A flat protein surface poses a chemical problem: with little to bury a side chain in, a binder must piece its grip together from small nonpolar contacts and hydrogen bonds good enough to replace those made with water. The target here was a PKD domain containing protein from Fibrella, approached across a set of strands and their adjoining loops. The binder was a 113-residue nanobody. Every structure and binding outcome described here was computed, and none was measured.

Target sequence: MKQLFALLLLLYSTTGCEPFNLERKNFADCKAPSATVATTVNRLQVNATLTNPNQEFRTIEWDFGDGRSLPQVGTKAAYLYDRPGTYTVRAKLTTVCSQTTTASRTVSVTE

Starting nanobody: QVQLVESGGGLVQPGRSLRLSCAASGYSISEYGTAWYRQAPGKQRELVASITDLGYTNYADSVKGRFTISRDNGKNTVYLQMNSLKPEDTAVYYCNVGGYRYWGQGTQVTVSS

The predicted pose of the binder on its target:
Amino acid sequence: MKQLFALLLLLYSTTGCEPFNLERKNFADCKAPSATVATTVNRLQVNATLTNPNQEFRTIEWDFGDGRSLPQVGTKAAYLYDRPGTYTVRAKLTTVCSQTTTASRTVSVTE
Amino acid sequence: QVQLVESGGGLVQPGRSLRLSCAASGYSISEYGTAWYRQAPGKQRELVASITDLGYTNYADSVKGRFTISRDNGKNTVYLQMNSLKPEDTAVYYCNVGGYRYWGQGTQVTVSS
Repeated sequence: MKQLFALLLLLYSTTGCEPFNLERKNFADCKAPSATVATTVNRLQVNATLTNPNQEFRTIEWDFGDGRSLPQVGTKAAYLYDRPGTYTVRAKLTTVCSQTTTASRTVSVTE
Repeated sequence: QVQLVESGGGLVQPGRSLRLSCAASGYSISEYGTAWYRQAPGKQRELVASITDLGYTNYADSVKGRFTISRDNGKNTVYLQMNSLKPEDTAVYYCNVGGYRYWGQGTQVTVSS
């Protein structure tokens, strides 16, 4: 009786875990996301590429750091700045385990 | 040169469905992510749904469960299936690729009784 009650308490505790993890034994490889932002600059245009990803990402969203850009998507993005200056290009990466990180690179653009 | 042509908009009653098409040329939808945006009168353009070059999708919270983005790589075309339409979905809908600065004319969606 006491051991059966303790076993039921353990089952209740484990059922309180997120179901997402229980269905995903293969999610044991949910590692912290990382990648590098590579850029090329031609005058006011910047082409950005996600390089050296440590896994496939569910979403990749780009922000070009001037407050005027809409979110862009995918492993490649391009942006034409209105003004010369120094900007931070950011890629927000989301894994299939819903972990997020941001990779970034500073660019300087000229007319 | 990149060109994106939106079609499939119209006037529909609340609760009905529409399917939008984005015919792309000058780039491959399998190599660059494509997204749907919308702009209601007097509001800023907002992201609605996106599909990455790897095929992963994302949705604005306001459309999650009702809208589905998909693509046909053979036709170089991206779709937006819009179910359970609401008056607040009324907007001009645009598609765009990887930060391309030029926008098409868009397609008007009007949801009204």

Residues are numbered sequentially along each chain, without an antibody numbering scheme. In the starting model, the nanobody's CDR2 lay against the target's residues 56–59 and 73–75, CDR1 met target Lys76, and CDR3 reached target Gln72, Ala78 and Leu80. Framework residues Tyr37, Arg45 and Trp103 gathered around target Leu70. All mutations were made in the nanobody, and each variant was compared with the reference, the best design up to that point.

With Ser50Leu, predicted binding went down. Ser50, in CDR2, had rested against the target's Val73, and the variant had no dependable binding pose. Leucine might seem a natural partner for valine, but there was probably too little room for it. The starting design remained the reference.

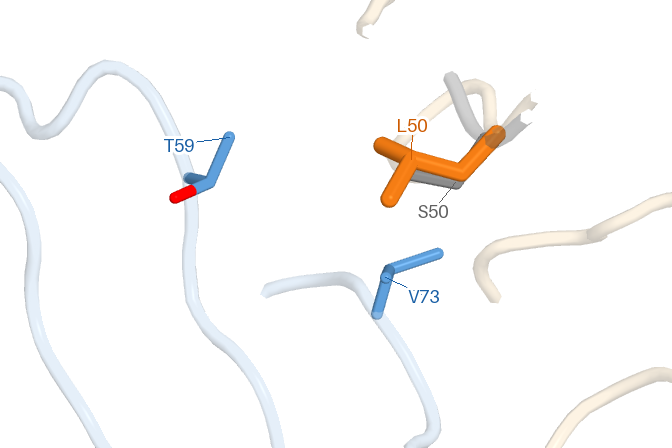
Ser50Leu near target Thr59 and Val73, with the old side chain in gray, the new one in orange and target residues in blue. The close-ups each come from a single predicted structure, whose polar contacts are dashed; the discussion ignores those that don't recur across predictions.

Against the reference, Thr52Tyr + Asp53Gly likely lost on predicted binding. In CDR2, Thr52 had contacted target Gly74, while Asp53 lay against target Thr75 and hydrogen-bonded to both its backbone and its side chain. The variant could not be placed reliably. Either the bulky ring or the loss of the hydrogen-bonding carboxylate could have been responsible.

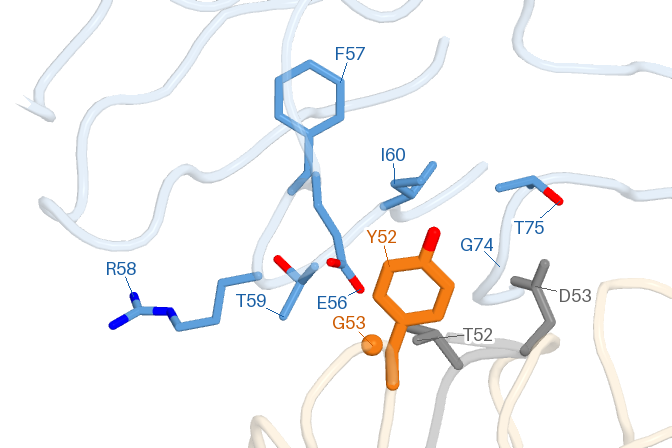
Thr52Tyr + Asp53Gly beside target residues 56–60, Gly74 and Thr75.

When Asp53Leu was introduced alone, predicted affinity fell, and no convincing complex emerged. Leucine resembles aspartate in shape but has no side-chain oxygen to accept a hydrogen bond. The result suggested that target Thr75 needed a polar partner at this position.

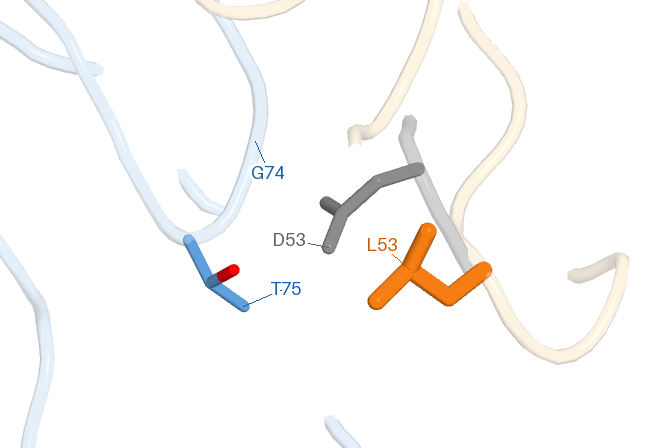
Asp53Leu beside target Gly74 and Thr75.

Thr52Ser + Gly99Tyr was a probable wash for computed binding. Ser52 only grazed the target's Val73 and Gly74, although the nanobody's Asp53 now leaned on Gly74. In CDR3, the backbone hydrogen bond from Gly99 to target Gln72 gave way to a contact between Tyr99 and target Ala78. Gains and losses may have cancelled, and the pair was not retained.

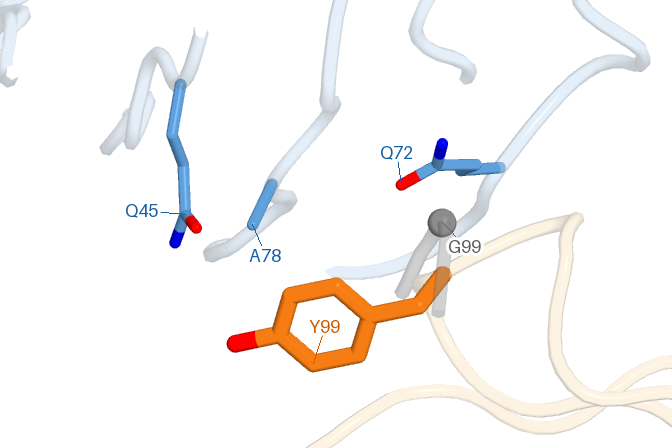
Gly99Tyr with target Gln45, Gln72 and Ala78.

Tyr32Phe + Gly98Ile had lower predicted affinity than the reference. Tyr32, in CDR1, had lain against target Lys76, and Gly98, in CDR3, had shared a main-chain hydrogen bond with target Ala78. The variant's pose was uncertain. Phenylalanine preserved the ring, whereas isoleucine added branched bulk where two backbones met, making it the more obvious suspect, though an unproven one.

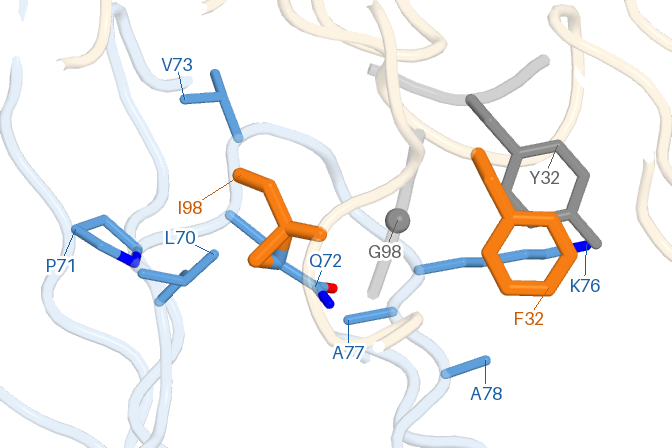
Tyr32Phe + Gly98Ile near target residues 70–73 and 76–78.

The binding prediction for Asn58Tyr + Gly98Ile was unfavorable. Here a large ring replaced the CDR2 amide that had touched target Thr59, and again no trustworthy pose was found. Two losses sharing Gly98Ile strengthened the suspicion of crowding at that position without clearing either accompanying mutation.

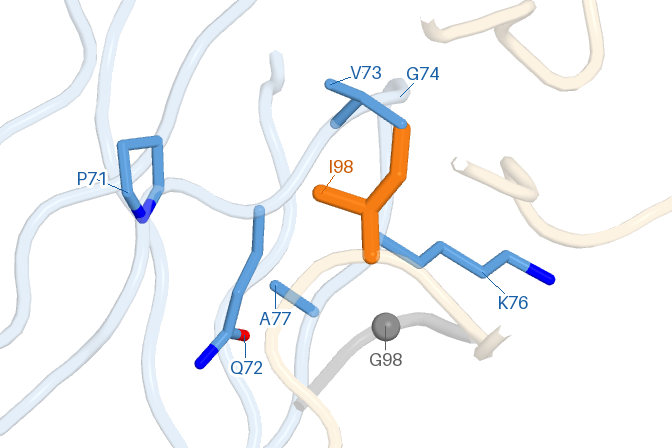
Gly98Ile, superimposed on the reference pose, near target residues 71–74, Lys76 and Ala77.

With Asp53Ile, modelled binding weakened and the nanobody had no well-defined position on the target. Like leucine, isoleucine could not reproduce the side-chain hydrogen bonding to target Thr75. Two differently branched hydrocarbons had now given the same result, pointing to lost polarity as the likely cause.

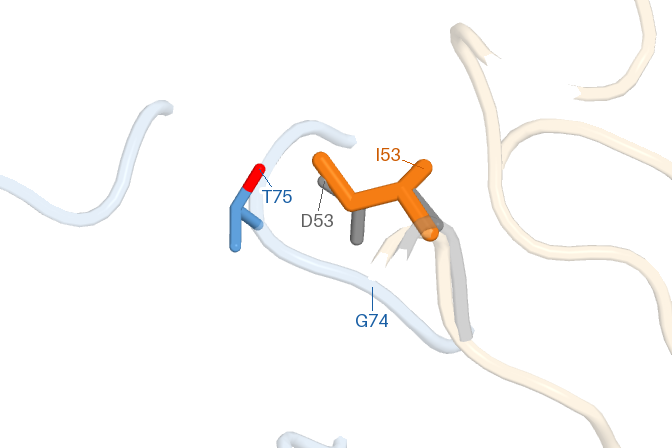
Asp53Ile, superimposed on the reference pose, beside target Gly74 and Thr75.

Compared with the reference, Gly33Pro + Gly99Ala was predicted to bind less well, and its pose was unreliable. Gly33, in CDR1, had only brushed the target's Val73 and Gly74, while Gly99 had supplied the backbone hydrogen bond to target Gln72. Because position 99 had accepted tyrosine in another variant, alanine's size was an unconvincing explanation. Proline, which restricts the backbone and lacks an amide hydrogen, was a more plausible cause.

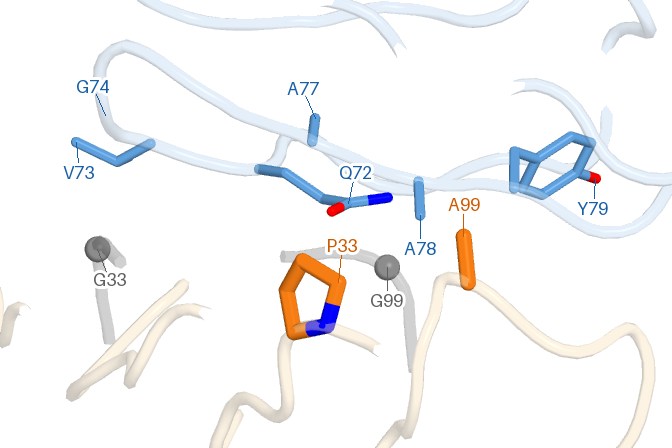
Gly33Pro + Gly99Ala near target residues 72–74 and 77–79.

When Tyr32Phe + Asp53Gly was put into the binder, predicted affinity dropped, with no dependable pose. The ring that had met target Lys76 lost its hydroxyl, and the side chain that had engaged target Thr75 disappeared. The latter change could have sufficed, given the single mutations at position 53, so the effect of Tyr32Phe remained unresolved.

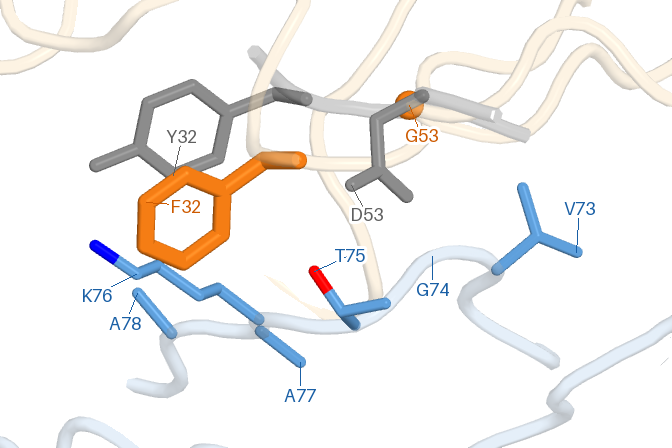
Tyr32Phe + Asp53Gly alongside target residues 73–78.

Ile51Leu made little difference to predicted binding. Either isomer at this CDR2 position made only glancing contact with target Val73. Farther away, the nanobody's Arg101 left target Leu80 to lie against target Tyr79 and form a salt bridge with target Asp82. That ion pair brought no net predicted benefit, and the mutation was set aside.

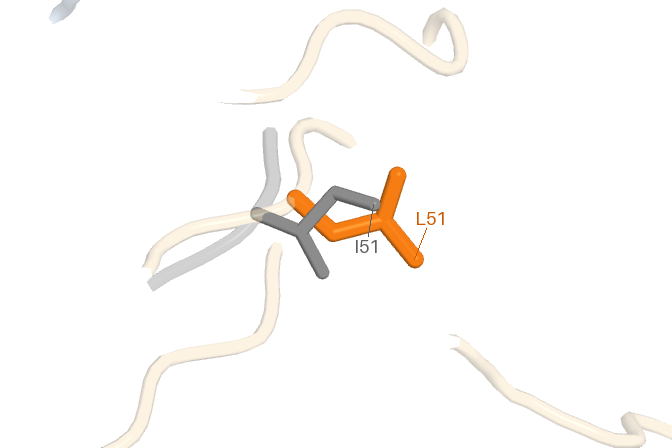
Ile51Leu, with no target residue near enough to be drawn.

For Tyr32Asp + Asn58Asp, computed affinity was lower than for the reference, and the binding mode was uncertain. Aspartate near target Lys76 might have offered a salt bridge, but it sacrificed the ring that had rested there. The second aspartate put a charge where neutral Asn58 had met target Thr59, not far from the target's acidic Glu61. Lost packing and charge repulsion were both possible explanations.

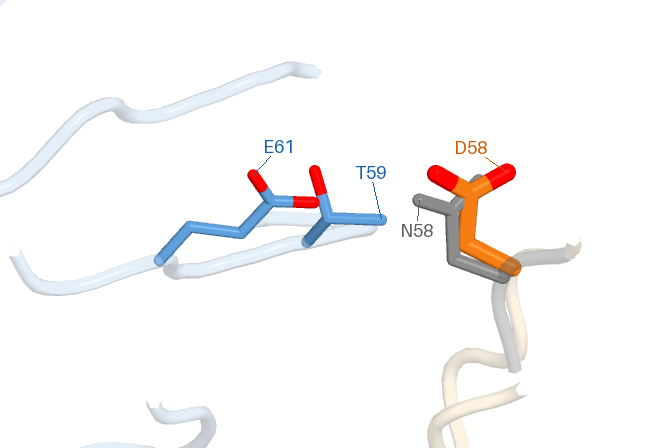
Asn58Asp, superimposed on the reference pose, near target Thr59 and Glu61.

Tyr56Arg + Gly98Thr was judged unfavorable for predicted binding. Tyr56, in CDR2, had hydrogen-bonded to target Glu56 and lain against target Phe57 and Arg58. Arginine removed that ring and risked repulsion from Arg58, while threonine brought another branched side chain to the backbone contact with target Ala78. With no reliable pose, the two effects could not be separated.

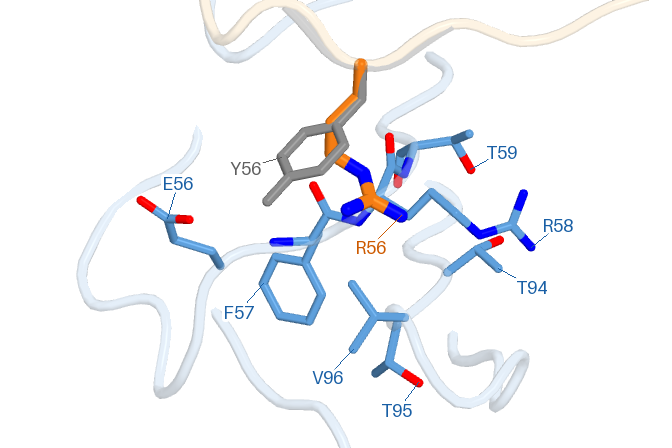
Tyr56Arg, superimposed on the reference pose, near target residues 56–59 and 94–96.

With Gly33Trp + Asp53Val, expected binding went down, and no credible complex was obtained. Tryptophan introduced the largest side chain where glycine had skimmed the target's Val73 and Gly74, inviting a clash. Valine, however, also removed the carboxylate that had engaged target Thr75, so tryptophan could not be singled out.

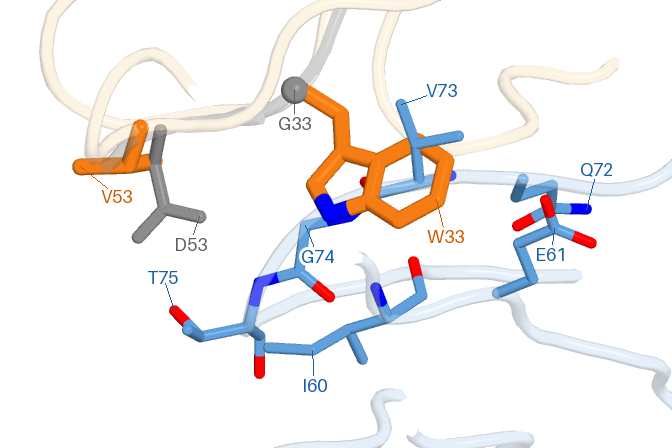
Gly33Trp + Asp53Val, superimposed on the reference pose, near target Ile60, Glu61 and residues 72–75.

Against the reference, Thr52Leu + Asp53Glu won on predicted binding by a wide margin. Where Thr52 had touched target Gly74, Leu52 reached the target's Thr59, Ile60 and Val73, a largely nonpolar patch suited to a flexible hydrocarbon. Glu53 kept both hydrogen bonds to target Thr75 and lay against target Gly74 as well as Thr75. Nearby, the nanobody's Leu54 shifted from target Thr75 to target Glu56, and its Tyr56 lost the hydrogen bond to Glu56 but gained contact with target Val96. The pair appeared to add packing while preserving the polar anchor, although neither mutation was tested alone. This variant became the reference.

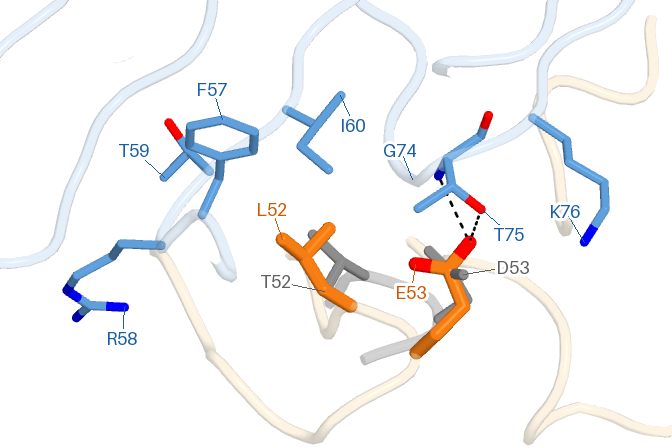
Thr52Leu + Asp53Glu beside target residues 57–60 and 74–76.

When Tyr100Leu was added, predicted affinity rose. Tyr100, in CDR3, had scarcely reached target Gln72, and Leu100 made no consistent contact with the target, so direct interactions did not explain the gain. The neighboring Gly99, however, acquired a main-chain hydrogen bond with target Lys76. Removing the ring may have let the loop settle differently. The mutation was carried into the new reference.

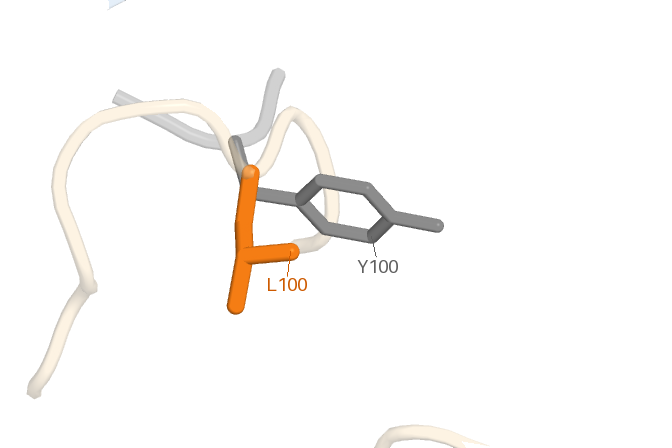
Tyr100Leu, with no target residue within drawing range.

Gly33Ser + Leu54Tyr was a probable improvement in modelled binding. Where Gly33 had made only fleeting contact, Ser33 rested on target Val73 and hydrogen-bonded to its backbone, as a small polar side chain can in a confined space. Tyr54 lay against target Glu56, much as Leu54 had. The nanobody's Tyr37 regained its contact with target Leu70, while its Leu52 lost target Ile60 and its Asn58 lost target Thr59. The serine's hydrogen bond was an attractive explanation, but the credit belonged to the pair, and both mutations were kept.

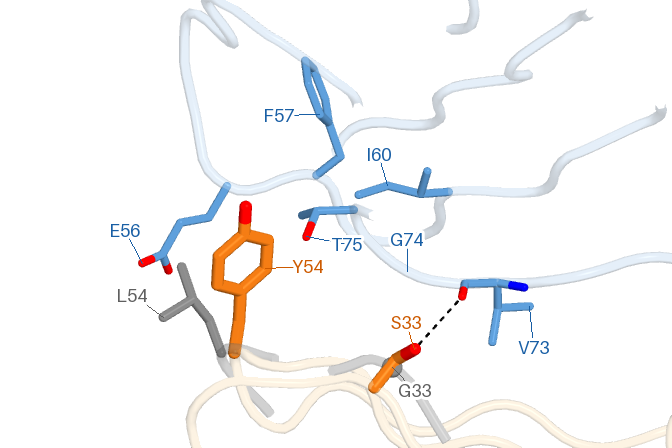
Gly33Ser + Leu54Tyr near target Glu56, Phe57, Ile60 and residues 73–75.

The best design overall therefore carried Gly33Ser + Thr52Leu + Asp53Glu + Leu54Tyr + Tyr100Leu. It was predicted to bind far better than the starting nanobody, and its interface was modelled with confidence.

Final nanobody: QVQLVESGGGLVQPGRSLRLSCAASGYSISEYSTAWYRQAPGKQRELVASILEYGYTNYADSVKGRFTISRDNGKNTVYLQMNSLKPEDTAVYYCNVGGLRYWGQGTQVTVSS

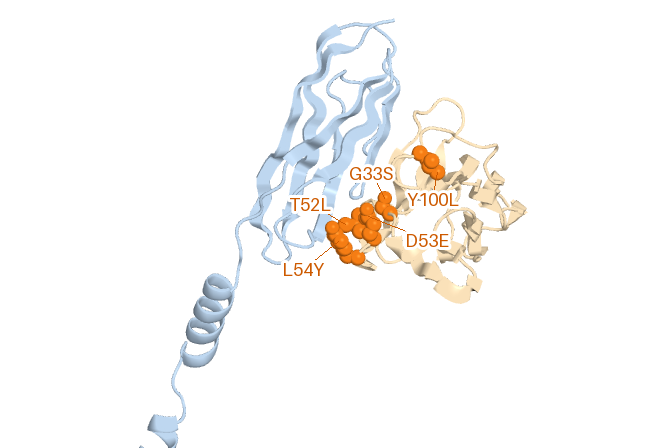
The final complex, with the target in pale blue, the nanobody in pale orange and the mutated side chains as orange spheres.

Taken together, the predictions favored a binder that gripped the target's Val73–Thr75 loop with both polar and nonpolar groups. A carboxylate at binder position 53 hydrogen-bonded to target Thr75, with glutamate performing best in the company of Leu52, which covered target Thr59 and Val73. Small serines at binder positions 33 and 50 fitted against Val73, the former also bonding to its backbone.

Around this center, the favored design placed tyrosines 32, 54 and 56 against target Lys76, Glu56 and the Phe57–Arg58–Val96 patch, respectively, and used the backbone of its Thr57 to hydrogen-bond to target Arg58. Framework Tyr37, Arg45 and Trp103 enclosed target Leu70. In CDR3, leucine was preferred to tyrosine at position 100, Gly99 paired with the backbone of target Lys76, and Arg101 spanned target Gln45 and residues 78–80.

The predictions argued most directly against a hydrocarbon side chain at binder position 53 and against leucine at 50. Branched residues at 98, proline or tryptophan at 33, tyrosine at 52, and replacements of Tyr32, Tyr56 or Asn58 also warranted caution, although each appeared only in double mutants.